Designing a minibinder against a DUF3168 protein

The target is a DUF3168 domain-containing protein from Bacillota, and the sequence used here may represent one domain of it.

Target sequence: MSVNATLKAALEAVAPVEADTYEGELEKYITIAYNTIPVDFADDEPGHERFLLTVTLFAPTGADTVADRAAIKRALVGVGTTWPTLTNASDKNGQQLVFECELVLAAGVE

The site consists mainly of beta strands, together with neighbouring loops. The binder has 68 residues and meets this surface with two helices.

Starting binder sequence: DRLRRYYRQAYYAYKFFYKVILEEAIRAARRMARRGATRRSRRRLRQVIRNARRSYRQYQAFKKKYFQ

Co-folded model of the target and the binder:
């Protein structure tokens, strides 16, 4: 199962998981983005990959997201991430809550 | 702007990526200083530096779009 599918399955209990380019009608939803870094090299090949996860919760300005934030952190740690850090990137258009964490997998396991 | 949320999200994703890549470059340089330079360690450090330069450019491009 891919990293994206694993994360989506865990996070959809909190809110719909949508594509990072989503332009639909939902006001509360989650997006997943990541970049990878190859690590633990032997014989010029990586043994593992670090997935640098950026999970974002979008919500309306007035929404109470305290429980959602806690649930996202638990869901991420539950699939094996480091404990997420939270950056509040909200603006006049709504809440944007950015969760940053890492997941390490054996290279080629996707 | 329809792309505003995407640019804001991408900005944070590439900022995180660049931060970690820079840390990896520093670690690679420190390992080489401790253990001595070899063909393999020099090659690895060059690769990490190239990745850091690429990630910096991506981060700056999204930063520019985010703060337009």
């Amino acid at each position: 199962m891919s990293v994206n599918a694993t994360l989506k399955a865990a996070l959809e209990a909190v809110a719909p998981v949508e594509a990072d380019t989503y332009e639909g009608e939902l006001e509360k939803y989650i997006t997943i983005a990541y970049n990878t870094i190859p690590v633990d090299f032997a014989d010029d090949e990586p043994g593992h990959e670090r997935f640098l996860l950026t999970v974002t919760l979008f919500a309306p300005t007035g929404a109470d997201t305290v429980a959602d934030r806690a649930a996202i952190k638990r869901a991420l740690v539950g699939v094996g991430t480091t404990w997420p850090t939270l950056t509040n990137a909200s603006d006049k258009n709504g809440q944007q809550l950015v969760f940053e964490c890492e997941l390490v997998l054996a290279a080629g396991v996707e | 702007d329809r792309l505003r949320r995407y640019y804001r999200q991408a900005y944070y994703a590439y900022k995180f990526f660049y931060k970690v890549i820079l840390e990896e470059a520093i670690r690679a340089a420190r390992r080489m200083a401790r253990r001595g330079a070899t063909r393999r360690s020099r090659r690895r450090l060059r690769q990490v530096i190239r990745n850091a330069r690429r990630s910096y450019r991506q981060y700056q491009a999204f930063k520019k779009k985010y703060f337009q």

All structures and effects described here come from computation, with no experimental measurement behind them. Each candidate is made from the current lead, meaning the best design so far, and compared with it. Mutations always refer to the binder.

Q: What does p.Arg44Tyr, in helix 2, do to the starting design?

A: It is predicted to improve binding, and this candidate becomes the current lead. Both side chains rest against target Phe41, but tyrosine's ring may be a better partner for an aromatic residue. Contacts also shift along helix 1, where binder Phe17 gains target Ala33 and Tyr34.

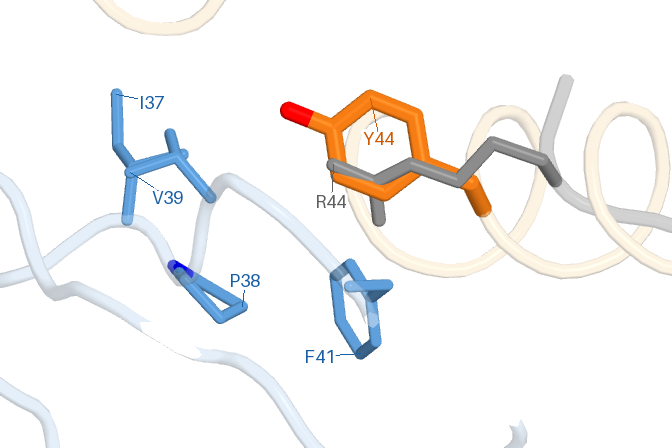
Mutation p.Arg44Tyr, with the old side chain gray, the new one orange, and target Ile37, Pro38, Val39 and Phe41 blue. Only one of the repeated predictions is pictured each time, with dashes for its possible hydrogen bonds; the discussion ignores those that don't recur across predictions.

Q: What if the same position becomes alanine, with p.Tyr44Ala?

A: Predicted affinity falls sharply, so tyrosine stays. Alanine still touches target Phe41, but its methyl group presumably covers much less of the ring.

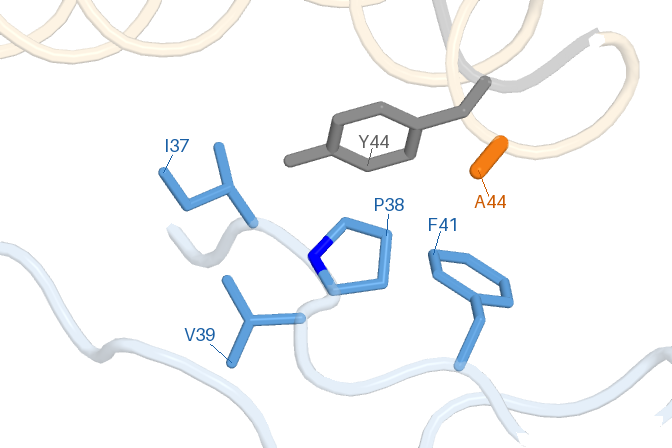
Mutation p.Tyr44Ala beside target Pro38 and Phe41.

Q: How does p.Asp1Arg/p.Tyr44Gln fare?

A: The pair is predicted to impair binding and is dropped. The binder's first residue loses a glancing contact with target Asn93, while glutamine stays against target Phe41. Losing the aromatic ring may matter, but the two effects cannot be separated.

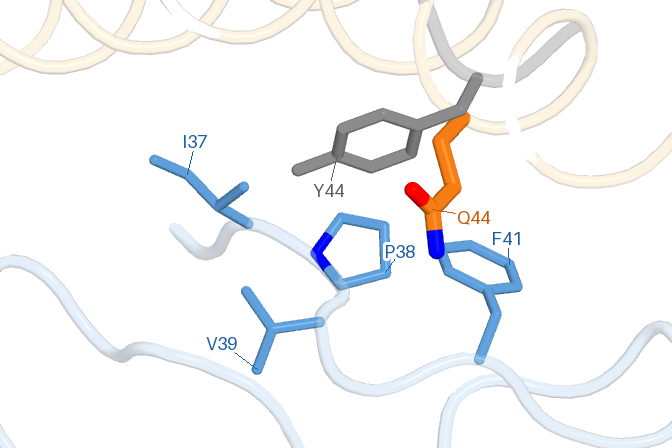
Mutation p.Tyr44Gln beside target Pro38 and Phe41.

Q: And p.Asp1Asn alone, in the loop that begins the binder?

A: Predicted affinity is essentially unchanged, and Asp1 stays. Asparagine gives up the faint contact with target Asn93, which appears to contribute little.

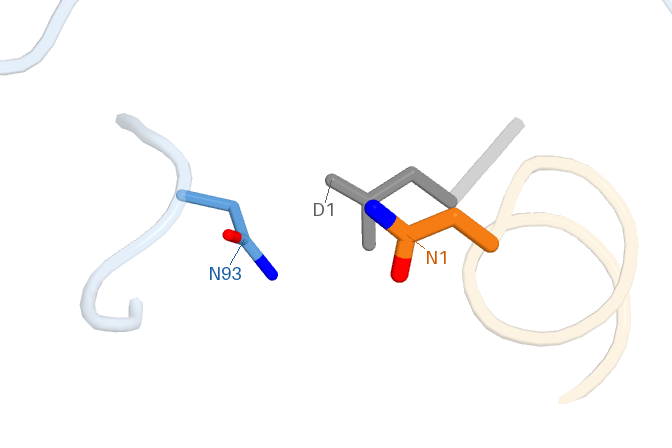
Mutation p.Asp1Asn with target Asn93.

Q: What follows from p.Arg27Met in helix 1?

A: Predicted binding holds level, and the current lead stands. Arg27 sits near the similarly charged target Arg50, whereas methionine finds no lasting partner. Any repulsion between the arginines seems to cost little.

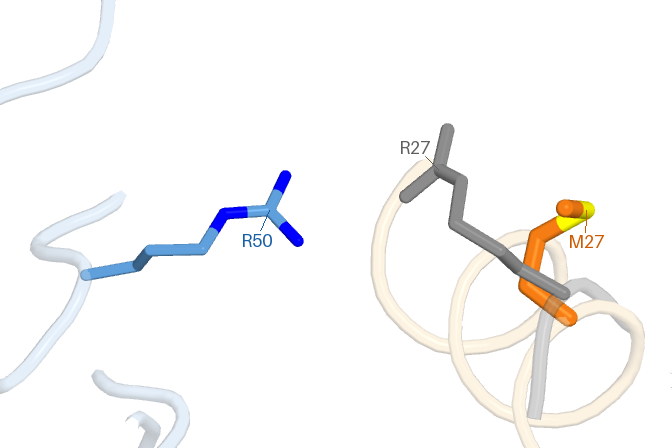
Mutation p.Arg27Met with target Arg50.

Q: What about p.Arg40Ala in helix 2?

A: There is no clear change in predicted affinity, so the mutation is left behind. Arginine's contact with target Asp43 disappears, suggesting that it is dispensable.

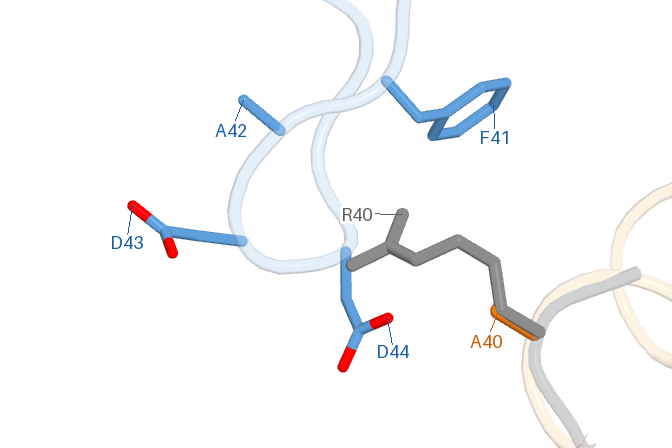
Mutation p.Arg40Ala with target Phe41, Asp43 and Asp44.

Q: How does the design respond to p.Arg2Ser/p.Phe17Val, both in helix 1?

A: Predicted affinity falls steeply, and neither mutation is kept. In the current lead, Arg2 touches target Glu23, and Phe17 lies across target Ala33, Tyr34, Asn35 and Leu52. The candidate cannot be placed reliably on the target. Valine may be too small for that patch, although the serine could share the blame.

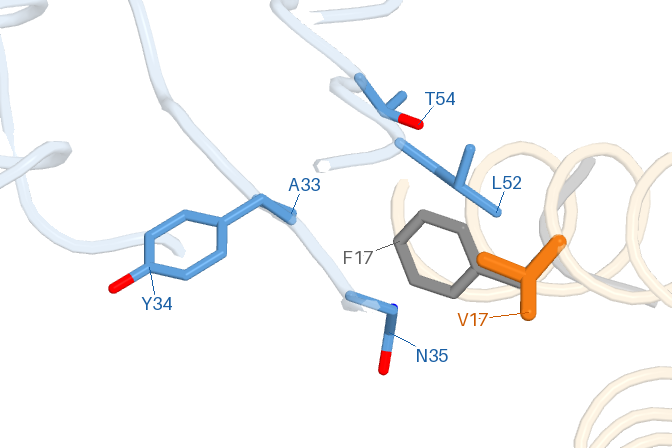
Mutation p.Phe17Val with target Ala33, Tyr34, Asn35 and Leu52.

Q: What happens with p.Phe16Ser, also in helix 1?

A: This is predicted to impair binding severely, so Phe16 stays. Its ring lies against target Leu52 and Glu100, and with serine the binder's placement becomes uncertain. A small polar group probably cannot replace that broad cover over the strands.

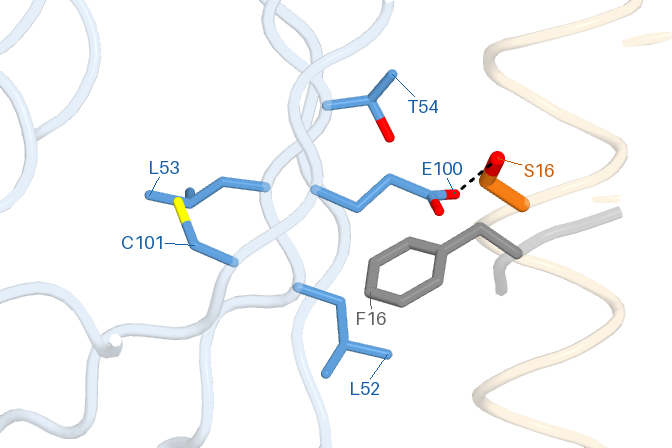
Mutation p.Phe16Ser with target Leu52, Thr54 and Glu100.

Q: One helical turn further along, what does p.Val20Lys do?

A: Predicted affinity rises, giving a new current lead. Lysine keeps valine's contact with target Leu52 and adds a salt bridge to target Glu102. Its hydrocarbon stem and charged tip seem to suit this mixed surface, despite the positive target Arg50 nearby.

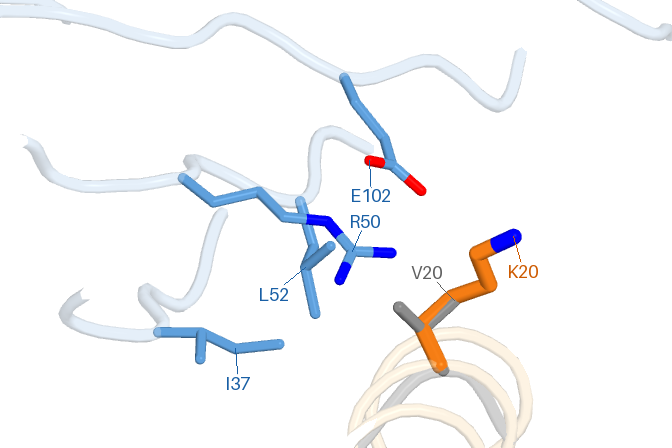
Mutation p.Val20Lys with target Arg50, Leu52 and Glu102.

Q: What comes of p.Phe17Leu, which exchanges one hydrophobic side chain for another?

A: A large fall in predicted affinity follows, and Phe17 is retained. Leucine reaches target Ala33 and Tyr34 but loses Asn35 and Leu52, and the binder shifts on the target. The wider, flat ring may be what seats helix 1, which would also fit the earlier valine candidate.

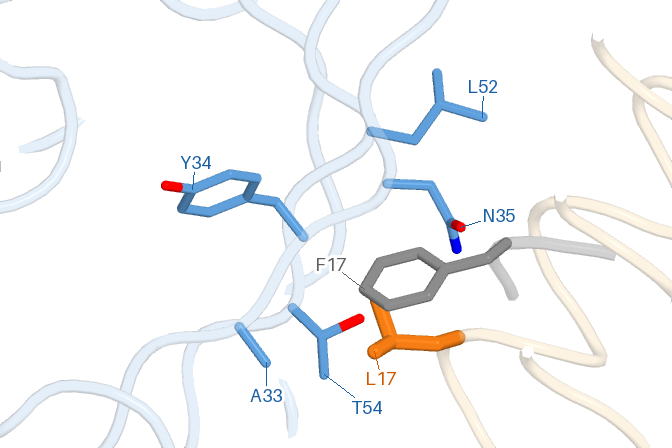
Mutation p.Phe17Leu with target Ala33, Tyr34, Asn35 and Leu52.

Q: What is the effect of removing a hydroxyl with p.Tyr44Phe?

A: It is predicted to impair binding greatly, so tyrosine remains. In the current lead, Tyr44 hydrogen-bonds to the backbone of target Pro38. Phenylalanine touches target Pro38 and Phe41 but cannot make that bond, and some helix 1 contacts also vanish. Ring and hydroxyl together may explain tyrosine's advantage, although the bond is not present in every model.

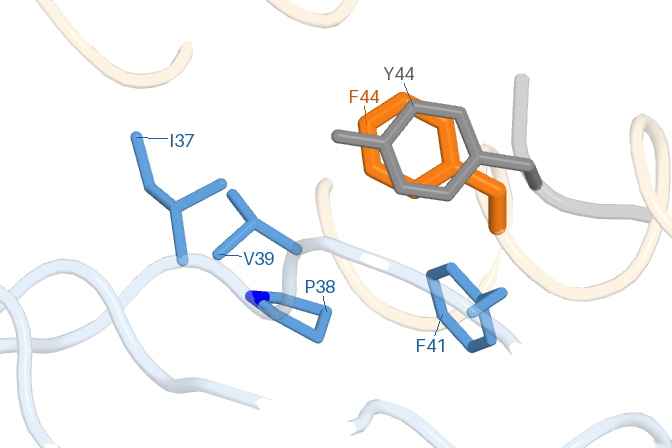
Mutation p.Tyr44Phe beside target Pro38 and Phe41.

Q: How about p.Gln47Val, a turn along helix 2?

A: Predicted binding stays about the same, and valine is not adopted. Glutamine only grazes target Pro38 and valine has no consistent contact, so little is exchanged.

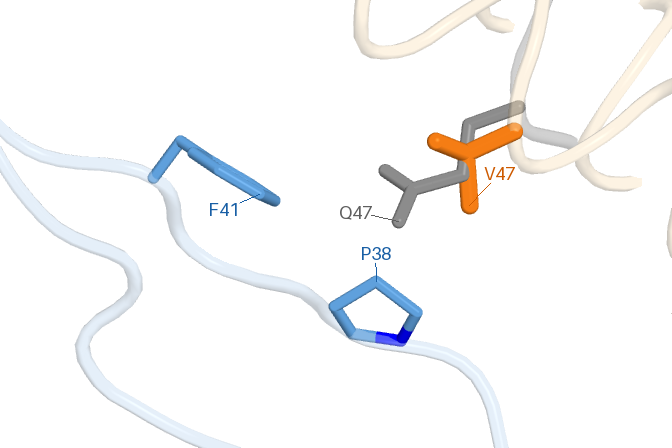
Mutation p.Gln47Val with target Pro38 and Phe41.

Q: Back in helix 1, what does p.Ala13Arg do?

A: It is predicted to improve binding and joins the current lead. Alanine touches only target Thr54. Arginine keeps that contact, extends to target Asp20 and Ala33, and hydrogen-bonds to Thr31 and the Asp20 backbone. This reach apparently outweighs losses elsewhere, including the hydrogen bond from binder Arg8 to target Gln96.

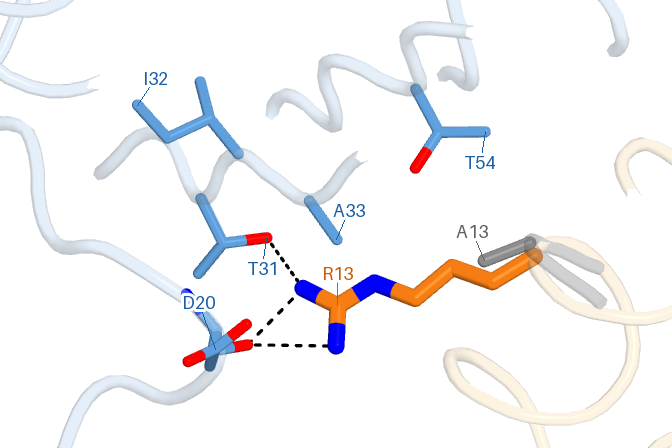
Mutation p.Ala13Arg with target Asp20, Thr31, Ala33 and Thr54.

Q: What results from p.Asp1Ser at the binder's amino terminus?

A: Predicted affinity falls, and Asp1 is kept. Aspartate has no stable target contact in the current lead, while serine brushes target Asn93, which does not explain the decline. Other contacts rearrange, with binder Arg8 losing its hydrogen bond to the target Ser90 backbone, so the effect may be indirect.

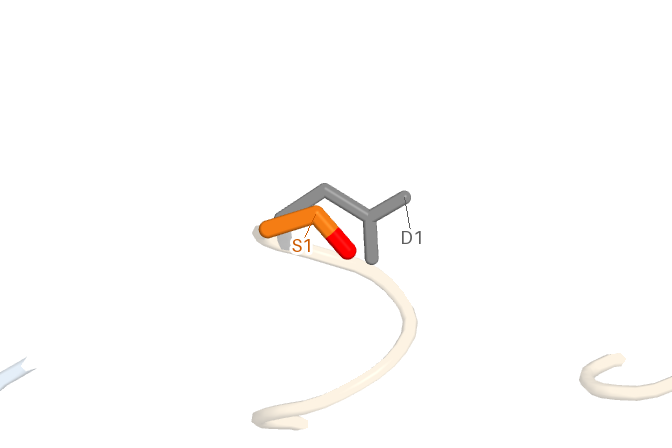
Mutation p.Asp1Ser, with no target residue near enough to draw.

Q: Returning to helix 2, how does p.Gln47Arg fare?

A: Predicted affinity rises, and this candidate takes over as the current lead. Glutamine has no steady partner here, whereas arginine lies against target Phe41 and forms a salt bridge with target Asp44. Length and positive charge plausibly supply what valine could not.

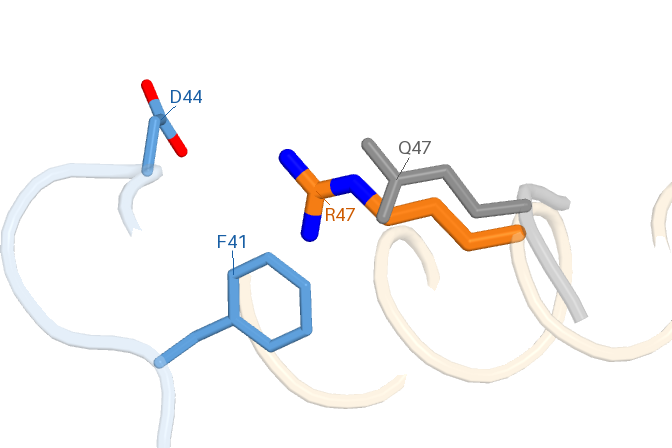
Mutation p.Gln47Arg with target Phe41 and Asp44.

Q: What about p.Asn51Gln/p.Phe62Trp, both in helix 2?

A: Together they are predicted to improve binding, and both are carried forward. Glutamine hydrogen-bonds to the target Thr36 backbone just as asparagine does, and neither ring at position 62 consistently meets the target. The contacts leave the gain unexplained, and neither mutation can be credited alone.

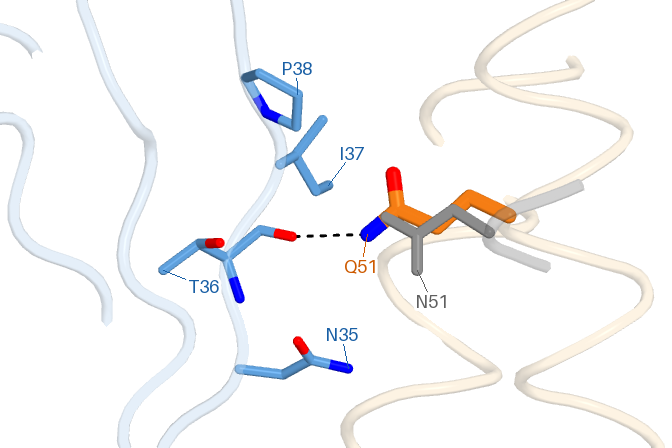
Mutation p.Asn51Gln with target Asn35, Thr36 and Ile37.

Q: What does an aromatic side chain do at position 47, with p.Arg47Tyr?

A: The mutation is predicted to impair binding, so Arg47 stays. Tyrosine settles against target Pro38, giving up Phe41 and the salt bridge to Asp44, and binder Gln51 loses its bond to target Thr36. This supports the inference that positive charge helps here.

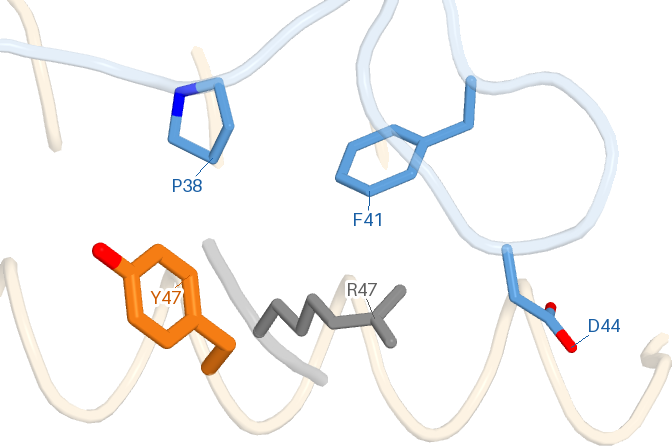
Mutation p.Arg47Tyr with target Pro38, Phe41 and Asp44.

Q: How does p.Arg40Ala behave when made in the current lead?

A: Predicted affinity is again about level, and Arg40 remains. Arginine now only skims target Phe41, and alanine makes no regular contact, so there seems little to lose.

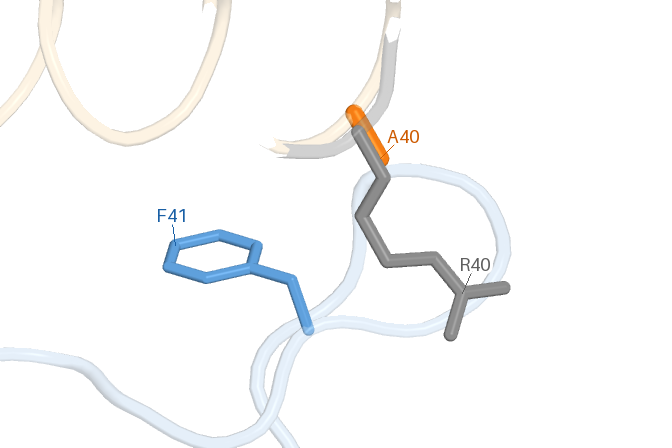
Mutation p.Arg40Ala with target Phe41.

The best design overall carries p.Ala13Arg/p.Val20Lys/p.Arg44Tyr/p.Gln47Arg/p.Asn51Gln/p.Phe62Trp. It is predicted to bind far better than the starting design, and its interface is modelled with confidence.

Final binder sequence: DRLRRYYRQAYYRYKFFYKKILEEAIRAARRMARRGATRRSRRYLRRVIRQARRSYRQYQAWKKKYFQ

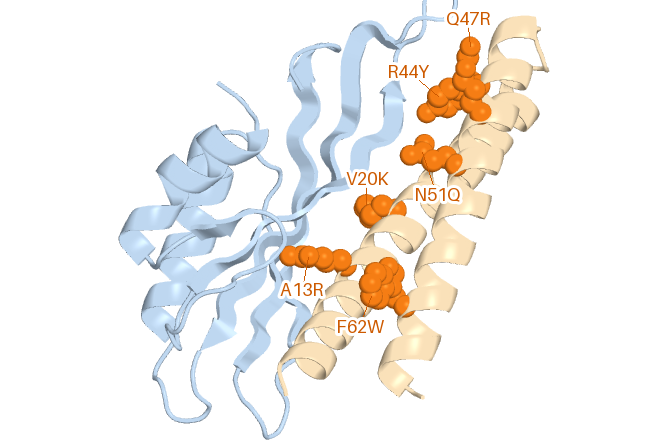
The whole final complex, with the target pale blue, the binder pale orange and the side chains that differ from the start as orange spheres.

On binder helix 1, the predictions favor phenylalanines at positions 16 and 17, covering the strands around target Leu52. Beside them they favor long, positively charged side chains: Arg13 to hydrogen-bond with target Thr31 and the Asp20 backbone, and Lys20 to pair with target Glu102. Binder Arg8, Glu24 and Arg43 also form modelled salt bridges, though no candidate tests them.

On helix 2, the predictions favor tyrosine at position 44 against target Phe41, and arginine at position 47 reaching both target Phe41 and Asp44. Binder Gln51 and Trp62 are supported only as a pair, while positions 27 and 40 tolerate the replacements tried.

The predictions argue against shrinking binder Phe16 or Phe17, replacing Tyr44 even with phenylalanine, exchanging Arg47 for tyrosine, or placing serine at position 1. Overall, they favor keeping aromatic rings on the target's hydrophobic patches and flanking them with side chains long enough to reach its acidic groups and exposed backbone.